Designing a minibinder against an archaeal Nmd3 domain protein

The target is an Nmd3 N-terminal domain-containing protein from a Candidatus Woesearchaeota archaeon, and the sequence shown may be just one domain of it. The binding site spans helices and loops rich in lysine and arginine, with a few hydrophobic side chains among them.

Target sequence: MQKQKHAKYYEGILQLRNPTKEIISFVRKKIEKSRTNIAKEIRLKNGIDLYLSSQRFTRQLGLLLQKRFPGILITSRKLHTISKKTGKRLYRVTVLFKYLPIKLGKQITFKGMKLTVVQIERNTIIAKELSGKKHKIKLKELADLILP

Starting binder, 93 residues: EFNEDEEEFIEDLADILELKIEEGIDLETDEFLKYLDEFFEEMDEEQIKFYKKNRGEVLKKMVEKLNKRKKGKKPKKIKKKIEKLIKKLEKKQ

Predicted starting complex, target first:
């Protein structure tokens, strides 16, 4: 007899780091409008982990976050089990979204240079030296400098 | 014509599709329809019912939202593919 899914069943973990109130509200609204259930919620000092019943939804929510908010999206997938009855592979996914409070005009220090953010793209920013020289910087590189 | 929740749903669809286009994913009919079906399987019953009743109009508004976003260069071929799909869906309705 196959086990039925229960309220604690999960296939994905959405990890939010340094989220704003707006990001948390956005995430909760999307879950509310979905078939996905929150199996477990863990609050951390600088974030929240949401254990979600659907792997696909967890990945989709990560993409929406990346589109709507400045941040770093990191996704990993791990084979959890293989059903002996059906041979189906069950994967679990971890989707990490690290919010980066970057906005136009923000001054940053990168590789010893003082730069001003002049453009924000999905995975990069363009920042300008006092001289006017522009640098294209990947958000991943910037996250290592901003986040301890 | 669509309420706030329905408009937000279409905006989410456009966001995800734009990201897939930027990744260079081919939007041939089979792959796009499969992705669309997978997207809607995660939605609640109300949103699924909305989409099934209004497939052509939802896709038309999605294309409109993508066109309004005129950020960088959008492949004209993708627009044509989506418009062909919309015409197919309208004939079935």
């Amino acid at each position: 007899m196959q086990k039925q899914k229960h309220a604690k069943y999960y296939e994905g973990i959405l990890q939010l780091r340094n989220p704003t109130k707006e990001i948390i509200s956005f995430v909760r609204k999307k879950i509310e409008k979905s078939r996905t259930n929150i199996a477990k919620e863990i609050r951390l000092k600088n974030g929240i982990d949401l254990y979600l019943s659907s792997q696909r939804f967890t990945r989709q929510l990560g993409l929406l976050l990346q589109k709507r908010f400045p941040g770093i999206l990191i996704t990993s997938r791990k084979l959890h089990t293989i059903s002996k009855k059906t041979g189906k592979r069950l994967y679990r996914v971890t989707v990490l979204f690290k919010y980066l409070p970057i906005k136009l005009g923000k001054q940053i220090t990168f590789k010893g240079m003082k730069l001003t953010v002049v453009q924000i793209e999905r995975n990069t920013i363009i920042a300008k030296e006092l001289s006017g020289k522009k640098h294209k910087i990947k958000l991943k590189e910037l996250a290592d400098l901003i986040l301890p | 014509e669509f309420n706030e929740d329905e408009e937000e749903f279409i905006e989410d669809l456009a966001d995800i599709l734009e990201l897939k286009i930027e990744e260079g994913i081919d939007l041939e009919t089979d792959e796009f329809l499969k992705y669309l079906d997978e997207f809607f399987e995660e939605m609640d019953e109300e949103q699924i019912k909305f989409y099934k009743k209004n497939r052509g109009e939802v896709l038309k508004k999605m294309v409109e939202k993508l066109n309004k976003r005129k950020k960088g260069k959008k492949p004209k071929k993708i627009k044509k593919k989506i418009e062909k799909l919309i015409k197919k869906l309208e004939k079935k309705q």

All structures and binding changes described here are computational predictions, not experimental observations.

At the start, the binder's first helix runs past target K30, K33, L63, L64, K67, R68 and R122. Its second helix and the following loop meet target K33, R35, S54, R56 and F57. Each trial mutates the best design so far, called the reference, and is compared with it.

1. What is the expected effect of E42Q on binding? It is expected to diminish binding sharply. Binder E42, in the second helix, forms a salt bridge with target R56, hydrogen-bonds to S54 and the R35 backbone, and lies against R56 and F57. The variant cannot be placed reliably on the target. Glutamine keeps the shape of glutamate, so the missing charge is the likely cause, and E42 stays.

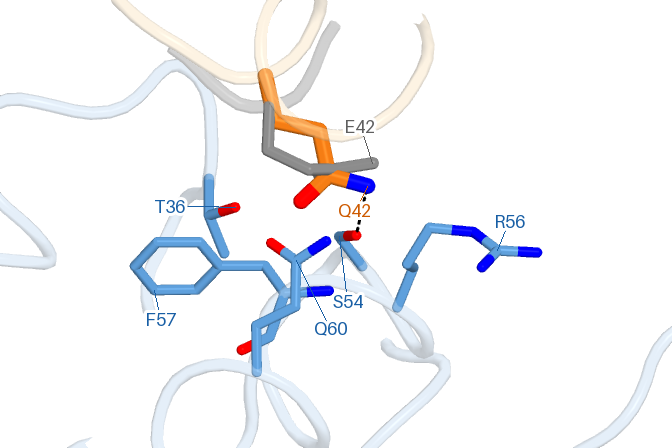
E42Q beside target T36, S54, R56, F57 and Q60, with the old side chain gray, the new one orange and target residues blue. Each close-up shows one of several predicted models, with close polar atoms joined by dashes; a bond that most other predictions lack is treated as absent in the text.

2. Does D44N weaken or strengthen the predicted association? It strengthens it. Binder D44, in the loop after the second helix, rests against target K33 and shares a backbone hydrogen bond with it. Asparagine keeps these contacts, touches S34 and adds hydrogen bonds to the backbone of E32 and K33. Its amide can donate to backbone carbonyls, which a carboxylate cannot, and this may explain the gain. D44N joins the reference.

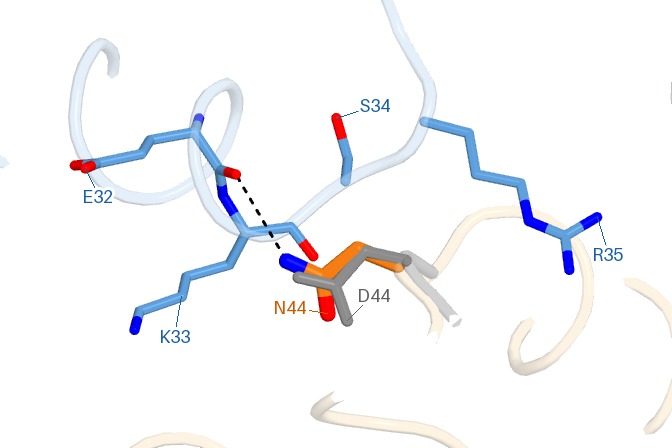
D44N beside target E32, K33, S34 and R35.

3. How does E18D+N44E change binding? It severely erodes predicted binding. Binder E18, in the first helix, pairs with target K67, while N44 holds the backbone of E32 and K33. Aspartate shortens the first side chain and glutamate removes the second's hydrogen-bond donor. With no dependable pose and the mutations made together, neither can be singled out. Both are dropped.

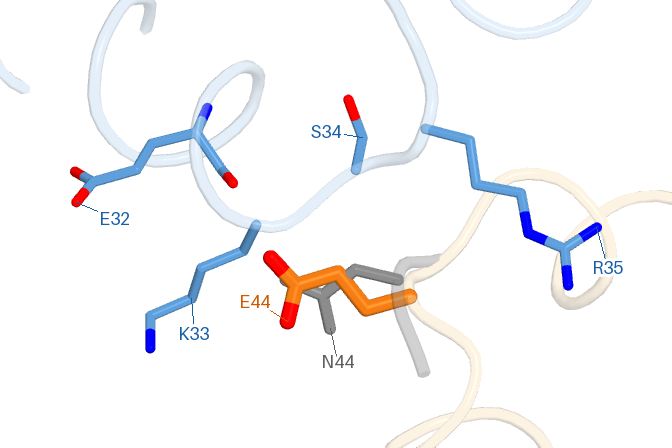
N44E beside target E32, K33, S34 and R35.

4. Is predicted binding lower or higher after I48R? Higher. Binder I48, in the third helix, only grazes target R35, and arginine makes no lasting contact with the target. N44 even loses its side-chain hydrogen bond to the target K33 backbone. The contacts do not explain the gain, but I48R is carried forward.

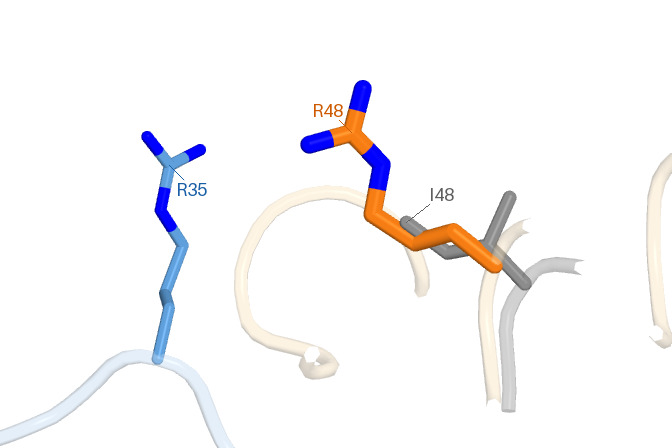
I48R beside target R35.

5. How does L19Y compare with the reference in predicted affinity? It matches it closely. Binder L19, in the first helix, nestles against target L63, K67 and R122. Tyrosine does the same and adds hydrogen bonds to Q66 and the backbone of L63 and K67. Exposed hydrogen bonds compete with water, which may be why they bring no clear benefit. L19 stays.

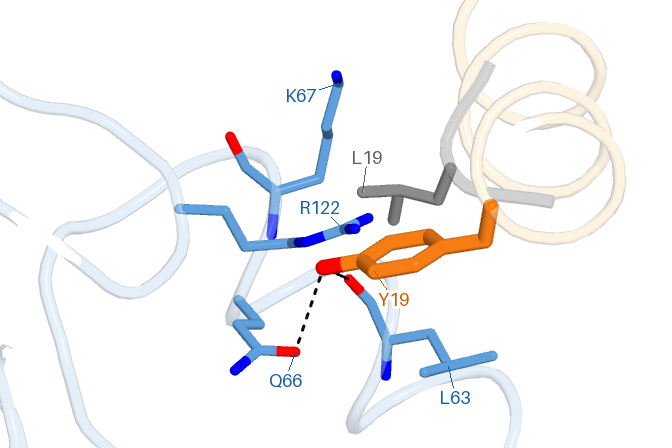
L19Y beside target L63, Q66, K67 and R122.

6. What should we expect from M43R? It is expected to enhance binding. Binder M43, in the loop, brushes target K33, S34 and R35. Arginine instead lies against F57 and hydrogen-bonds to Q60, and binder E42 now touches Q60 too. A long side chain with a polar tip seems to suit this aromatic ring and neighboring amide, despite the site's positive charge. M43R enters the reference.

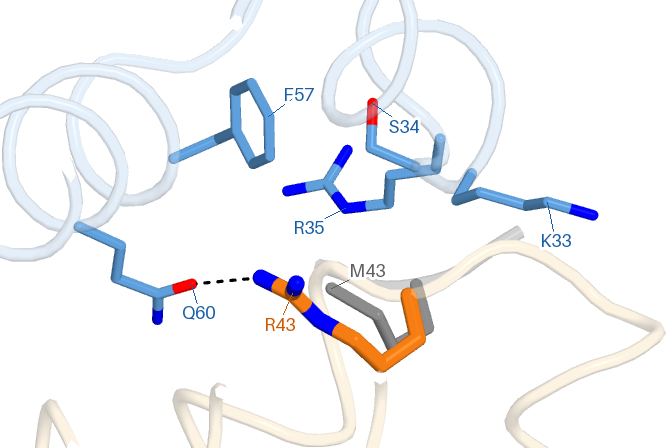
M43R beside target K33, S34, R35, F57 and Q60.

7. Does D15E+K20A weaken or strengthen the modelled association? It weakens it greatly. In the binder's first helix, D15 touches target K67 and forms a salt bridge with R68. The longer glutamate keeps only the K67 contact, and alanine gives up K20's faint contact with target L63. New packing by binder D5 on K33 and I16 on L63 does not compensate. The lost salt bridge is a plausible cause, though the mutations are not tested separately. Neither is kept.

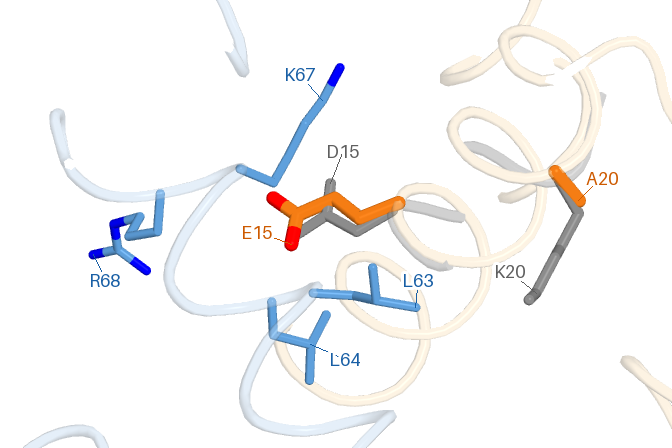
D15E+K20A beside target L63, L64, K67 and R68.

8. What does E18I do to binding? It badly erodes predicted binding, leaving no trustworthy pose. Isoleucine cannot replace the salt bridge from binder E18 to target K67, and its branched side chain also favors helices less. Either could contribute, and E18 stays.

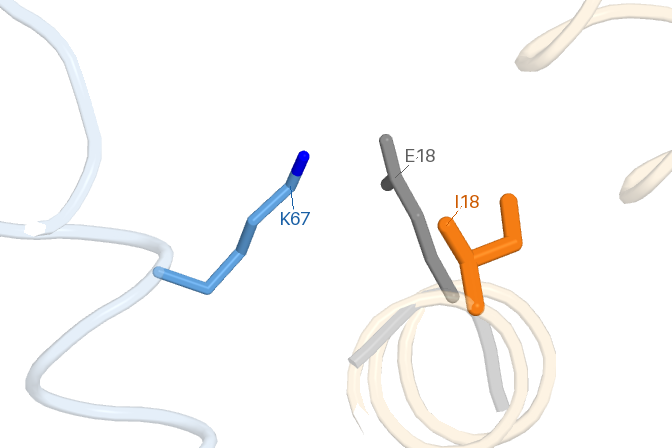
E18I beside target K67.

9. Is predicted binding lower or higher after E23Q? Neither; it is essentially the same. Position 23 of the binder's first helix has no persistent target contact as glutamate or glutamine. A charge without a partner seems to matter little here, and the reference is unchanged.

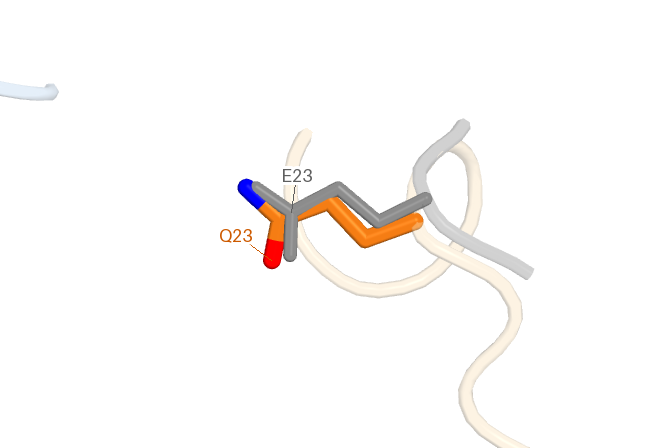
E23Q, with no target residue close enough to be drawn.

10. How does E18L compare with the reference in predicted affinity? It falls far short. Leucine loses the salt bridge with target K67 and finds no steady replacement. Elsewhere, binder E8 switches from target R68 to K33, and binder E38 and E42 lose hold of Q60. Leucine suits helices well, so this result and E18I together point to the lost charge pair. E18 is retained.

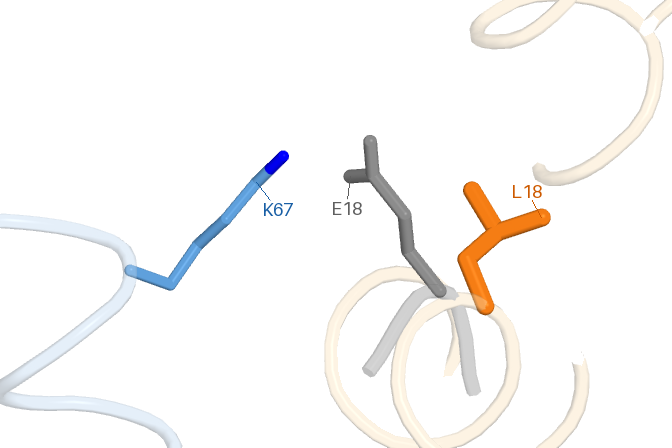
E18L beside target K67.

11. What effect is E42R expected to have? It should diminish binding drastically. In the reference, binder E42 forms salt bridges with target R35 and R56 while contacting S54, F57 and Q60. Arginine would bring positive charge among those arginines, and no reliable pose emerges. Taken with E42Q, this suggests that the position needs an acid, so E42 remains.

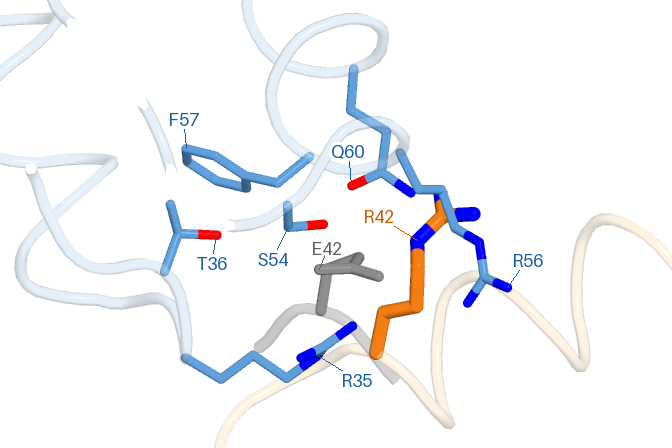
E42R, laid onto the earlier design's pose, beside target R35, T36, S54, R56, F57 and Q60.

12. Does R43S weaken or strengthen the predicted association? It weakens it. Serine in the binder's loop loses arginine's contacts with target F57 and Q60 and only skims K33, S34 and R35, as methionine did. Serine is polar but short, and methionine long but nonpolar, so both reach and a polar tip probably matter. R43 stays.

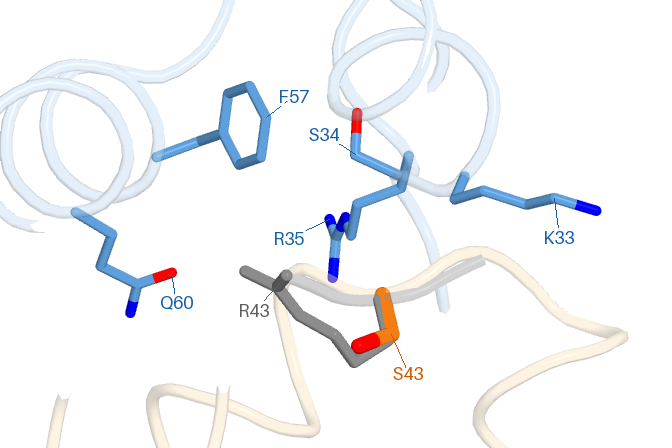
R43S beside target K33, S34, R35, F57 and Q60.

13. How does E8K change binding? It erodes predicted binding heavily. Binder E8, in the first helix, forms salt bridges with target K30 and R68. Lysine presumably turns that attraction into repulsion, though the variant's placement is too uncertain to show its contacts. E8 is kept.

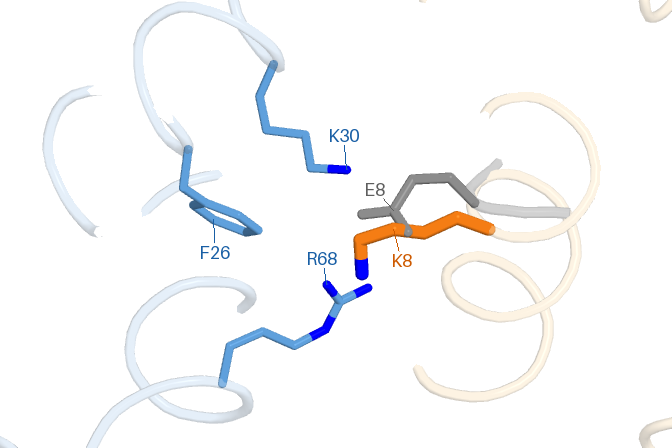
E8K, laid onto the earlier design's pose, beside target F26, K30 and R68.

14. Is predicted binding lower or higher after E22D? It is about the same. Binder E22, late in the first helix, pairs with target R122, and the shorter aspartate loses that contact. This salt bridge at the edge of the interface apparently contributes little. The reference keeps E22.

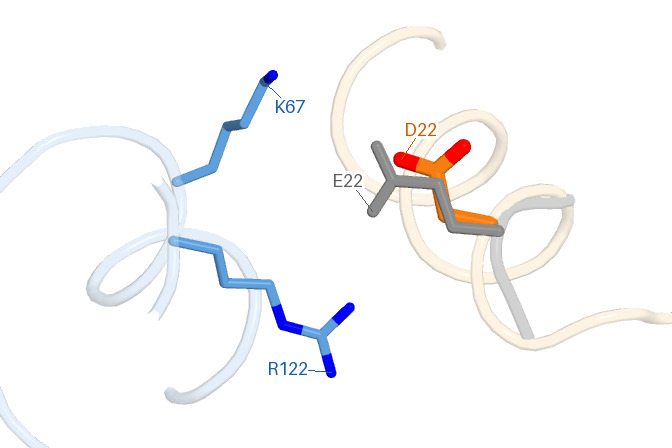
E22D beside target K67 and R122.

15. How does Y35Q+Q47G compare with the reference in predicted affinity? It outperforms it. Binder Y35, in the second helix, has no steady target contact, and Q47, in the third, barely reaches target K33. Neither replacement holds the target, but the first helix's contacts change. Binder E8 trades target R68 for K33, F9 meets K33, I16 meets L63, and D12 stops packing against K30. The benefit may come from this indirect adjustment and cannot be assigned to either mutation alone. Both are kept.

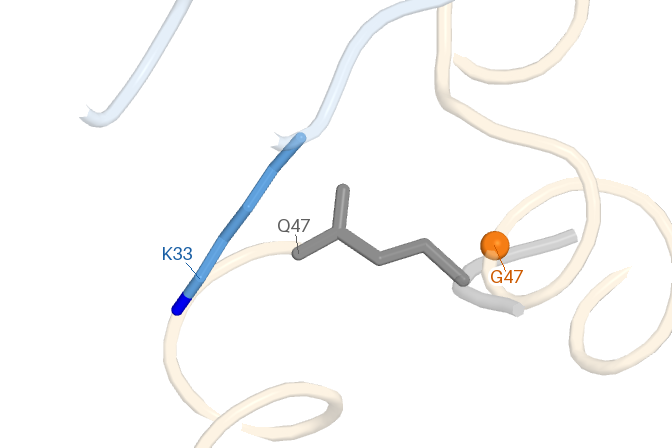
Q47G beside target K33.

The best design overall carries Y35Q+M43R+D44N+Q47G+I48R. It is predicted to bind far better than the starting design, and its interface is modelled with confidence.

Final binder: EFNEDEEEFIEDLADILELKIEEGIDLETDEFLKQLDEFFEERNEEGRKFYKKNRGEVLKKMVEKLNKRKKGKKPKKIKKKIEKLIKKLEKKQ

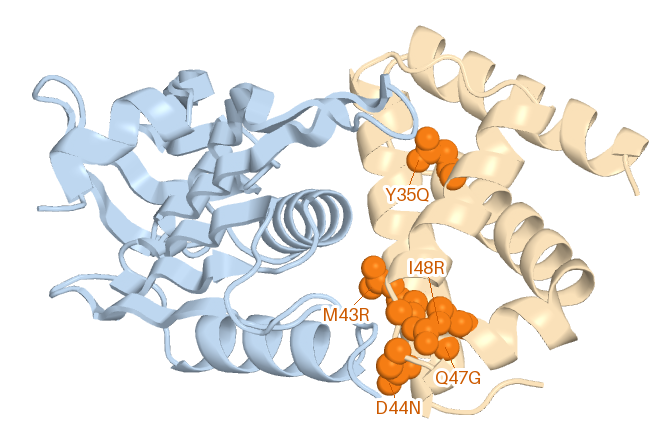
The whole final complex, with the target pale blue, the binder pale orange and side chains that differ from the start as orange spheres.

Against this target, the predictions favor well-placed acids above all: binder E42 facing target R56, E18 facing K67, and E8 facing K30. Aspartate at binder position 15, paired with target R68, also looks worth keeping, though that evidence comes from a double mutation. Binder D12 pairs with target K30 and R68, while I16 and L19 cover the patch around L63 and L64. D12 and I16 are untested, and position 19 tolerates tyrosine.

In the binder's loop, the predictions favor arginine at 43, reaching target F57 and Q60, and asparagine at 44, beside the backbone near K33. The gains from I48R and Y35Q+Q47G have no direct contact to explain them, and binder positions 22 and 23 tolerate the conservative changes tried. The changes to avoid are neutralizing or reversing the charge of E42, reversing that of E8, making position 18 hydrophobic, and shrinking R43 to serine.